# Reshaping a nanobody against an L7Ae-family protein

The surface covered by this nanobody spans two helices, stretches of β-strand and the adjoining loops, with nonpolar side chains scattered among charged ones. It belongs to a ribosomal protein L7Ae/L30e/S12e/Gadd45 domain-containing protein from a Tissierellia bacterium.

The target sequence, possibly one domain of that protein: MNSGEVWKTKVLSLLGFAAKSGNLVTGSFAVDRALKEGSIDLLLFSEETSKKTIASFLHQRDLPSAVLTDSATMSKLTGVSNRHVFAVKRGKLAEAMIKEISRR

The starting nanobody (VHH), 116 residues long: QVQLVESGGGLVQPRGSLRLSCAASGFTILVFRTSWYRQAPGKEREMVSTISPLLGRTNYSDSVKGRFTISRDNAKNTVYLHMNSLKPEDTAVYYCNAKMVRSTPWGQGTQVTVSS

Modelled complex:
């Protein structure tokens, strides 16, 4: 009954771990700066993120990406409020998240 | 297991049209950038068109812009290349790939031949 959401539950748990372990960059300005440094493996957006904003971050980039859930839920998991754009640093958490997202 | 399989190639006359398909399995095309490349005899493989993850933003090489259209069907997990106004210069083996974090899987290719 809930099999279609198993990947989302796993990814949201990993998002929380990424935030606690310093592997998550949050907010449009910080994510843009981190992308220029080249150590980001995954882009994540809230459901409220505009198509224009998503397009601006994905333009000419070969990064996997996903829209996860509403901003309120993402805020609870990451401990930051009013953020819509997130980036996961290169590492095992990013790898695990990408595998779950790609299998949905 | 990740796999990409191209189909739809063939022999066509100039100004003709073809639709190529790239069926993906083992991953969803929504998450990774998917691209078409081609390689003509004696030339290096070159990008033809690409479609971004999520929003499906498209880009084209100058040589095909206005004649080719990349699209996708997320339900079938398939990317298409609609080729119109074909020229002998479009003769090549066409490949699709996906840009994953640690790999770039490719299909085996499909031959497109435009008679001169």
């Amino acid at each position: 009954m809930n099999s279609g959401e198993v990947w989302k539950t796993k990814v949201l748990s990993l998002l929380g771990f990424a935030a606690k372990s310093g592997n998550l960059v949050t907010g449009s300005f910080a994510v843009d700066r981190a992308l220029k440094e080249g150590s980001i493996d995954l882009l994540l957006f809230s459901e409220e993120t505009s198509k224009k904003t998503i397009a601006s971050f994905l333009h000419q980039r070969d990064l996997p990406s996903a829209v996860l859930t509403d901003s309120a839920t993402m805020s609870k998991l990451t401990g930051v409020s009013n953020r819509h754009v997130f980036a996961v640093k290169r590492g095992k958490l990013a790898e695990a998240m990408i595998k779950e997202i790609s299998r949905r | 297991q990740v796999q990409l399989v191209e189909s739809g190639g063939g022999l066509v006359q100039p100004r003709g049209s073809l639709r190529l398909s790239c069926a993906a399995s083992g991953f969803t095309i929504l998450v990774f950038r998917t691209s078409w490349y081609r390689q003509a005899p004696g030339k290096e493989r070159e990008m033809v068109s690409t479609i971004s993850p999520l929003l499906g933003r498209t880009n084209y090489s100058d040589s095909v812009k206005g004649r080719f259209t990349i699209s996708r069907d997320n339900a079938k997990n398939t990317v298409y290349l609609h080729m119109n106004s074909l020229k002998p210069e479009d003769t090549a083996v066409y490949y699709c790939n996906a840009k994953m974090v640690r790999s770039t899987p490719w299909g085996q290719g499909t031959q497109v031949t435009v008679s001169s």

Every structure and every effect on binding described here came from computation, and none was measured in an experiment. Residues are numbered sequentially along each chain, without an antibody numbering scheme. Each candidate was built on, and compared with, the parent sequence, meaning the best design up to that point.

## F27A

The binder's Phe27, in CDR1, only grazed target Ser102. With alanine there, the modelled interface deteriorated, and the candidate was dropped. No reliable pose emerged. So faint a contact hardly explains the loss, and the ring may instead have supported the loop's shape.

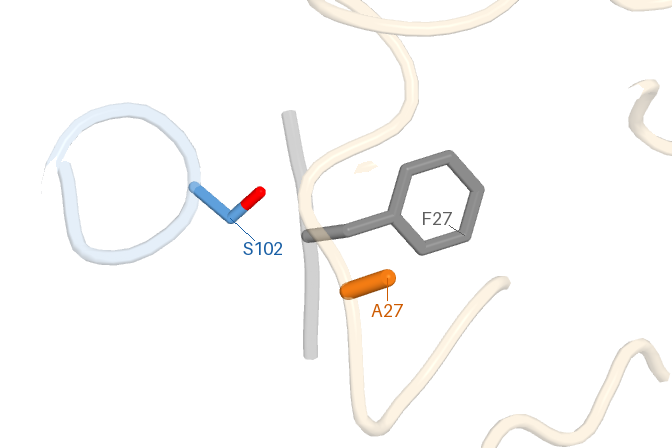
F27A beside target Ser102, with the old side chain in gray, the new one in orange and target residues in blue. Only one of the repeated predictions is pictured each time, with dashes for its possible hydrogen bonds; some don't hold up in repeat predictions, and the text doesn't count them.

## F32S

Phe32, also in CDR1, lay against the target's Pro64, Ile98 and Ser102. The serine candidate was predicted to bind much more weakly and could not be placed with confidence. A small polar side chain probably left this largely nonpolar patch uncovered.

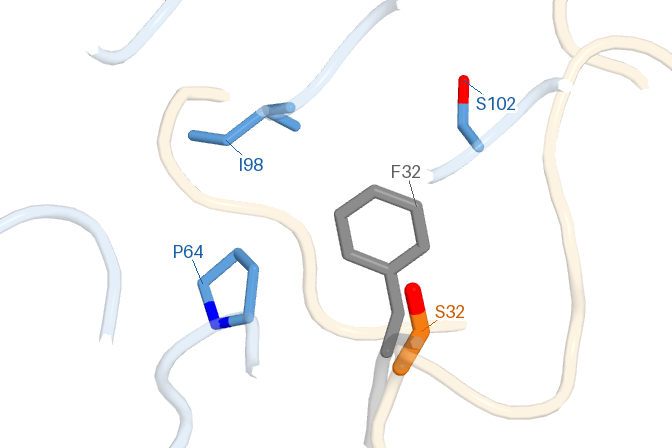
F32S with target Pro64, Ile98 and Ser102.

## F32L + R102K

This candidate changed the same phenylalanine to leucine and put lysine in place of CDR3's Arg102, which formed a salt bridge with target Glu95. The modelled interface deteriorated sharply, leaving no trustworthy pose. Both replacements kept the general chemistry while altering shape, and either could have been responsible.

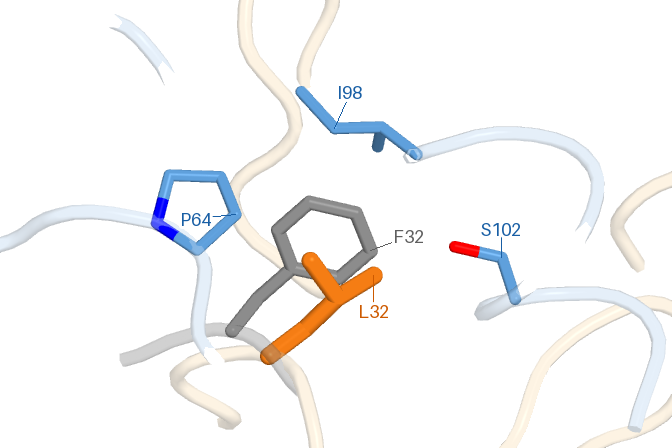
F32L with target Pro64, Ile98 and Ser102.

## R57I

In CDR2, Arg57 made only glancing contact with target Ala55. Isoleucine here was predicted to bind far more tightly, and the candidate became the parent sequence.

Ile57 packed against Ala55, where a compact nonpolar group plausibly suited the helix surface better than a long, charged one. Other loops adjusted too. The binder's Val31 gained a backbone-to-backbone hydrogen bond with target Ser65, and its Val101 reached target Asp41. Its Arg102 switched salt-bridge partners from Glu95 to Asp41.

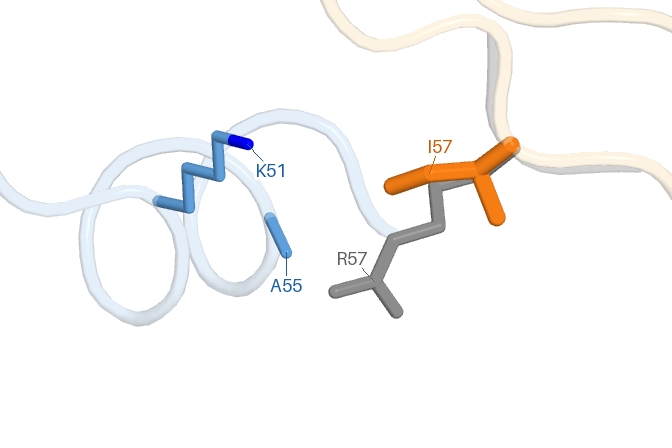
R57I with target Lys51 and Ala55.

## L54Q + V101R

Leu54 in CDR2 rested on the target's Phe45, Ser65, Ala66 and Val67, while Val101 in CDR3 rested on Asp41 and Pro64. Replacing both made the modelled interface much worse, and no dependable pose was found. Polar groups may have spoiled nonpolar packing at either site, but the two effects could not be separated.

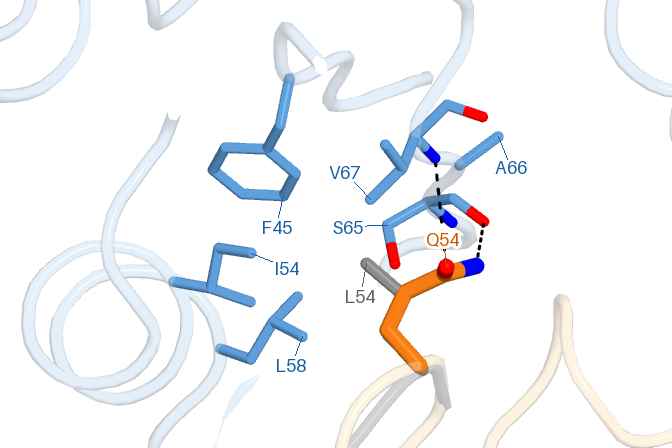
L54Q with target Phe45, Leu58, Ser65, Ala66 and Val67.

## R102Y

The binder's Arg102 was now paired with target Asp41. Tyrosine left predicted binding essentially unchanged, so the parent sequence stayed. Tyr102 hydrogen-bonded to Asp41 and packed against Glu95, which apparently made up for the lost salt bridge.

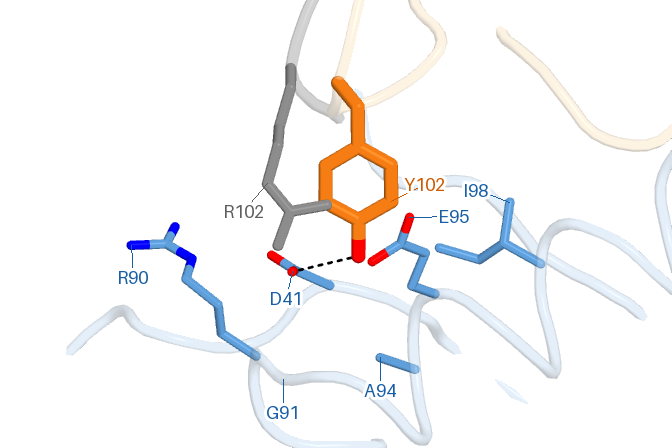
R102Y with target Asp41, Ala94, Glu95 and Ile98.

## I57K

Lysine was tried in place of Ile57, which sat against target Ala55. The candidate was predicted to bind more weakly. Lys57 merely brushed target His59, and the binder's Arg33 lost its hydrogen bond to the backbone of target Leu58. Together with the original arginine, this suggested that long, positive side chains fit the spot poorly.

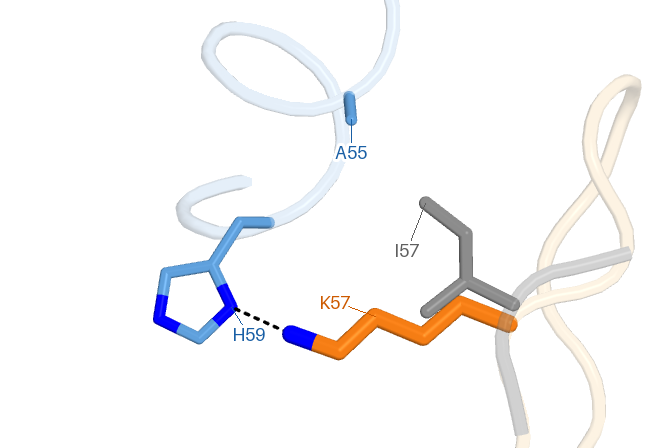
I57K with target Ala55 and His59.

## F27A with Ile57 in place

Phe27 still barely reached target Ser102 when alanine was tried on this parent sequence. The modelled interface deteriorated severely. Ala27 did pack against Ser102, but the binder's Val31 lost contact with target Pro64. That change further along CDR1 fitted the idea that the ring helped to organize the loop.

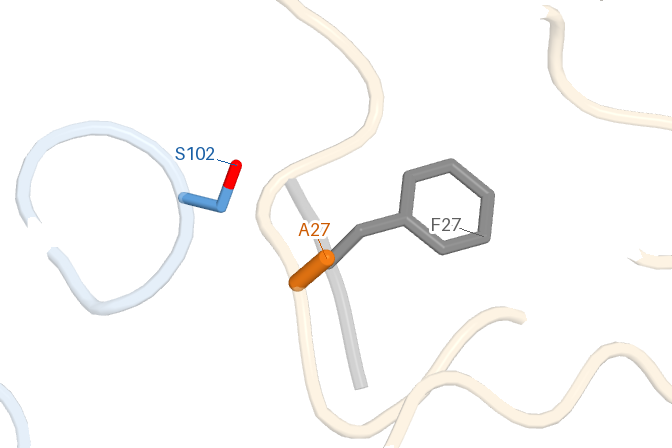
F27A next to target Ser102.

## L55E

CDR2's Leu55 lay along a target helix, touching Lys51, Ile54 and Ala55. With glutamate, predicted binding weakened. Glu55 kept contact with Lys51 and Ile54 but lost Ala55, and it formed no salt bridge with the lysine. This surface seemed to favor a hydrocarbon side chain despite the nearby charge.

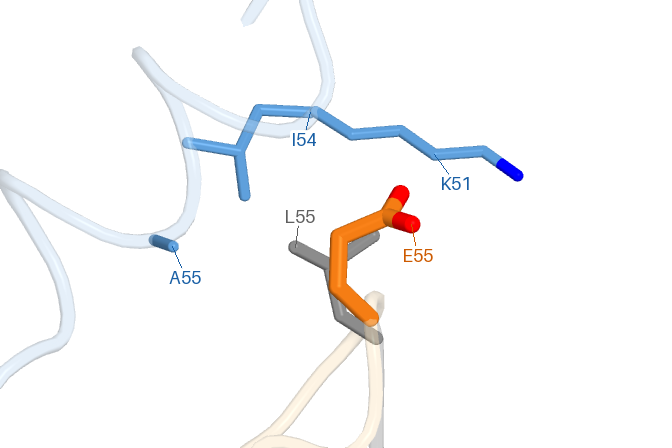
L55E with target Lys51, Ile54 and Ala55.

## S52Q

Ser52 in CDR2 lightly touched target Leu58. The modelled interface deteriorated when it became glutamine.

Gln52 only skimmed Leu58 and Ser65. The binder's Leu30 gained a backbone hydrogen bond to target Arg104, but Val31 and Arg33 lost their hydrogen bonds to the backbones of target Ser65 and Leu58, and Ile57 came off Ala55. The longer side chain probably nudged the binder out of position.

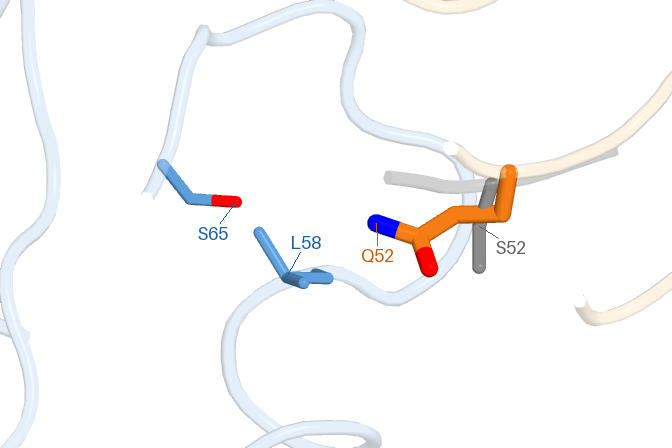
S52Q with target Leu58 and Ser65.

## F27L + S52Q

Here the same glutamine was combined with leucine at position 27, replacing residues that grazed target Leu58 and Ser102, respectively. This pair was predicted to bind more weakly than the parent sequence.

Leu27 had no consistent target contact, and Gln52 just reached Leu58 and Arg61. The binder's Thr28 gained a hydrogen bond to the backbone of target Ser102, while Arg33 lost those to Leu58 and Arg61. Since S52Q was unfavorable alone, leucine's own effect remained unclear.

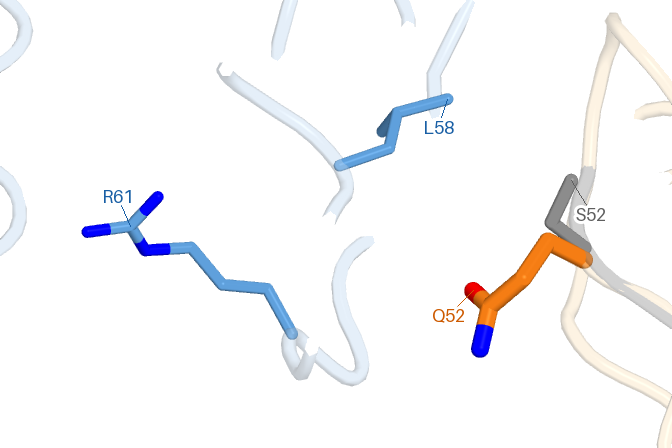
S52Q with target Leu58 and Arg61.

## L55Q

Glutamine was next substituted for Leu55, on the target's Lys51, Ile54 and Ala55. The result was a large deterioration of the modelled interface. Gln55 kept those neighbors and even added a hydrogen bond to the Lys51 backbone. As with glutamate, partly burying a polar group may have been costly, though the contacts did not explain why glutamine fared worse.

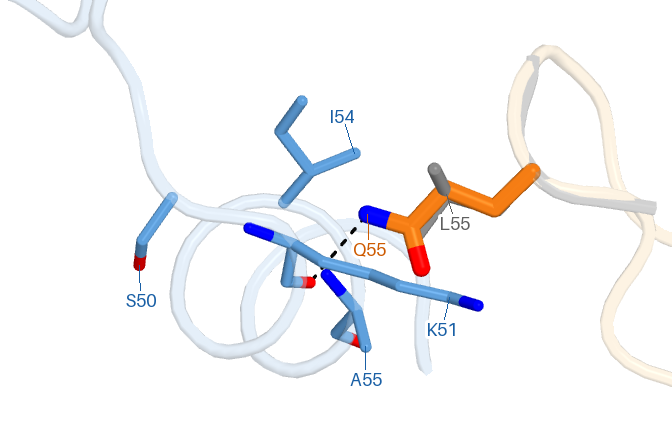
L55Q with target Ser50, Lys51, Ile54 and Ala55.

## F32L

This time leucine alone replaced Phe32, the ring covering target Pro64, Ile98 and Ser102. Predicted binding fell steeply. Leu32 reached only Pro64, and the binder's Val31 lost its own contact with that proline. Being nonpolar was evidently not enough, and the ring's breadth was probably needed to span the patch.

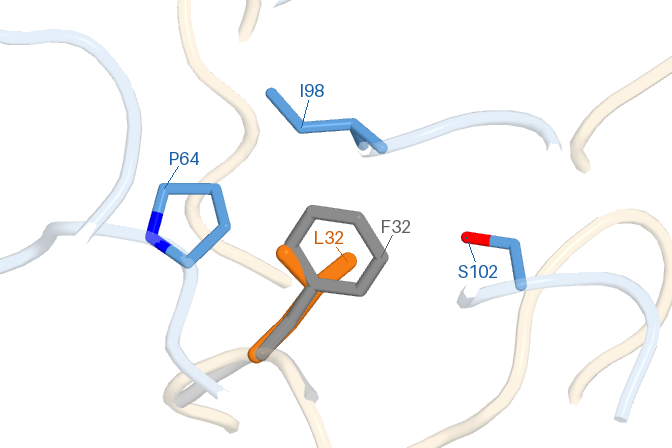
F32L with target Pro64, Ile98 and Ser102.

## R33P + R102Y

Arg33 in CDR1 formed a salt bridge with target Asp62 and hydrogen bonds to the backbones of Leu58 and Arg61. Arg102 in CDR3 was paired with target Asp41. With proline and tyrosine in their places, the modelled interface improved, and both replacements were carried forward.

Pro33 packed on the target's Asp62 and Leu63, and Tyr102 on its Glu95, Ile98 and Lys99. The binder's Pro53, Leu55 and Ile57 all settled onto target Leu58, although its Val31 and Lys99 lost packing against Pro64 and Asp62, respectively. Closer CDR2 packing may have supplied the gain. R102Y had been neutral alone, but R33P was never tried alone, so the benefit may have required both.

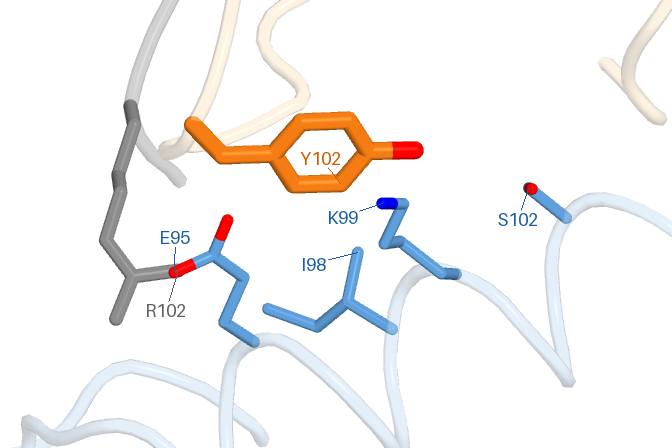
R102Y with target Glu95, Ile98, Lys99 and Ser102, with the old binder laid onto the new pose.

## T28R

CDR1's Thr28 packed against target Ser102 and Arg104 and shared a backbone-to-backbone hydrogen bond with Ser102. Arginine made no appreciable difference to the modelled interface and was not kept. It preserved those contacts, touched target Arg103 and hydrogen-bonded to the backbone of target Ile101. Nearby positive charges may have offset the additions.

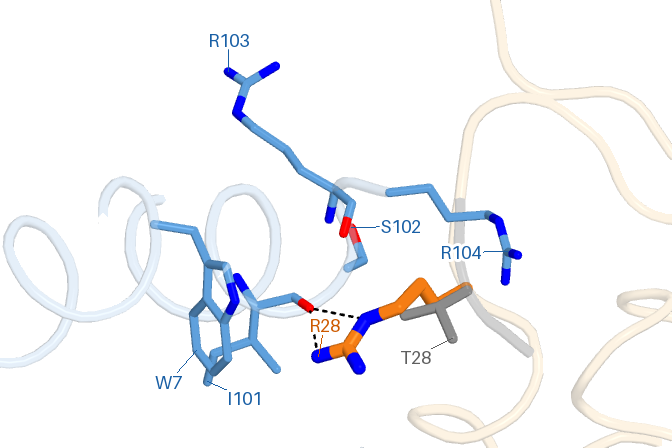
T28R with target Ile101, Ser102, Arg103 and Arg104.

## K99Y

The binder's Lys99, in CDR3, formed a salt bridge with target Asp62. The tyrosine candidate was predicted to bind more tightly and became the new parent sequence.

Tyr99 only brushed the target's Asp62, Leu63 and Pro64. Elsewhere, the binder's Pro33 gained packing on Pro64 and its Tyr102 on Asp41, while Leu54 lost target Val67. The ring's own contacts explained little, so it may have helped by positioning its neighbors.

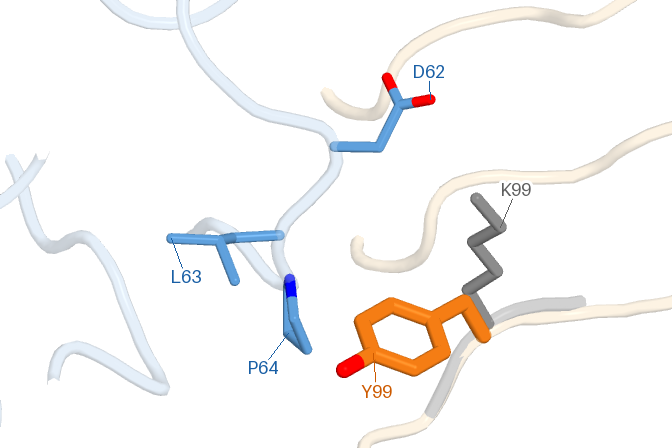
K99Y with target Asp62, Leu63 and Pro64.

## Y102K

By now the binder's Tyr102 lay against target Asp41, Ala94, Glu95 and Ile98, with hydrogen bonds to Asp41 and the Gly91 backbone. Lysine caused a marked deterioration of the modelled interface.

Lys102 found no stable partner despite the acidic residues nearby. New packing of the binder's Val31 on target Arg104, and of Tyr99 on Pro64, did not compensate. Arginine had matched tyrosine earlier, so the site may reward a flat, hydrogen-bonding group more than charge itself.

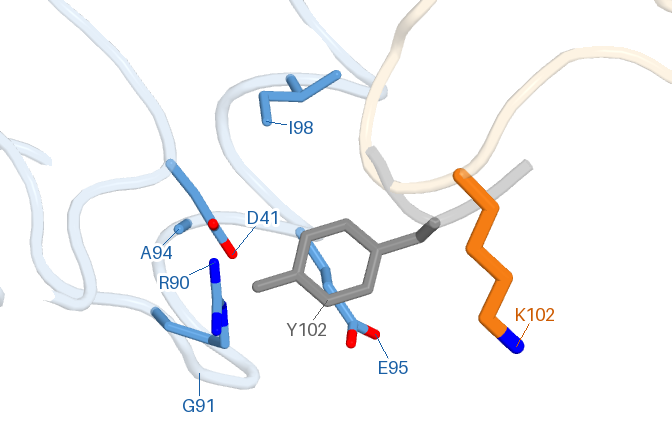
Y102K with target Asp41, Gly91, Ala94, Glu95 and Ile98.

## P33R

This replacement restored arginine where Pro33 sat against the target's Asp62, Leu63 and Pro64. The candidate was predicted to bind about as tightly as the parent sequence, so proline stayed. Arg33 packed only on Asp62, while the binder's Val31 gained target Ser65 and Ala66. With both CDR3 tyrosines present, proline appeared dispensable.

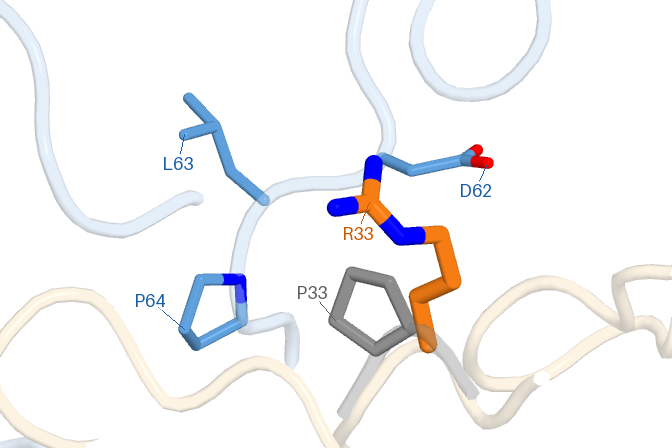
P33R with target Asp62, Leu63 and Pro64.

## P53L

Pro53 in CDR2 packed against target Leu58 and Ser65. Leucine was predicted to bind far more weakly and gave no credible pose. It may have crowded the interface or removed a backbone constraint that held the loop in shape.

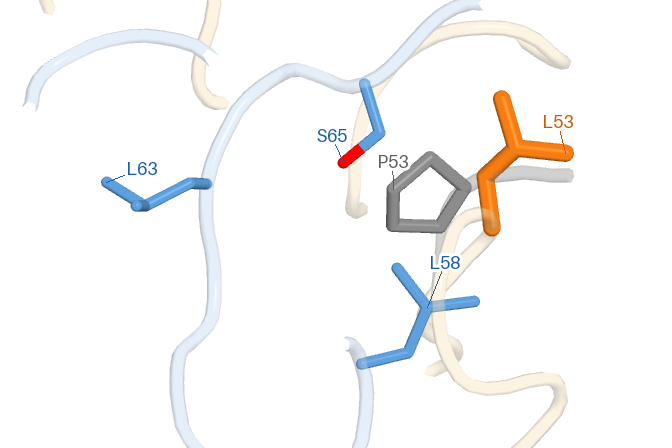
P53L with target Leu58, Leu63 and Ser65, with the variant laid onto the earlier design's pose.

## The resulting design

The best design overall carried R33P, R57I, K99Y and R102Y. It was predicted to bind far more tightly than the starting nanobody, and its interface was modelled with confidence.

Its sequence: QVQLVESGGGLVQPRGSLRLSCAASGFTILVFPTSWYRQAPGKEREMVSTISPLLGITNYSDSVKGRFTISRDNAKNTVYLHMNSLKPEDTAVYYCNAYMVYSTPWGQGTQVTVSS

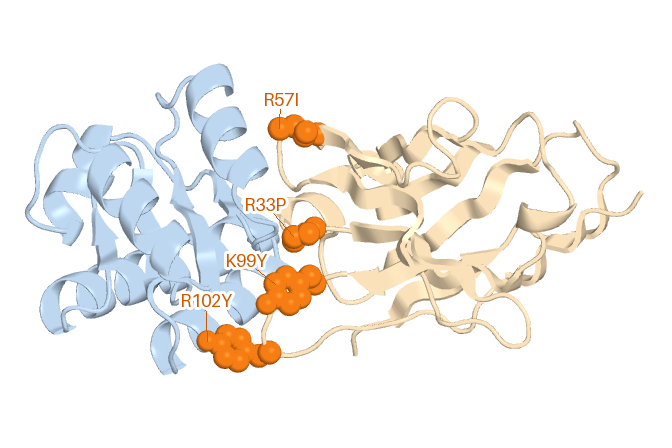
The whole final complex, with the target in pale blue, the binder in pale orange and side chains that differ from the start as orange spheres.

## What this target wants from a binder

The predictions favored a nonpolar CDR2, with Leu55 and Ile57 along the target helix from Lys51 to His59, and compact Ser52 and Pro53 against Leu58. Leu54 covered the target's Phe45 and Ala66, and CDR3's Val101 met Asp41, Pro64 and Ile98, though these two were only tested together.

In CDR1, the models favored Phe32 across target Pro64, Ile98 and Ser102, with Phe27 as a likely support for the loop. Thr28 and Val31 supplied backbone hydrogen bonds, and positions 28 and 33 tolerated arginine. In CDR3, tyrosine was preferred to lysine at both 99 and 102, the latter combining packing with hydrogen bonds near target Asp41.

The predictions argued against shrinking the CDR1 rings, enlarging positions 52 or 53, placing polar groups at 55 or positive charges at 57. Salt bridges proved replaceable in these models, while well-fitted nonpolar and aromatic side chains were much harder to give up.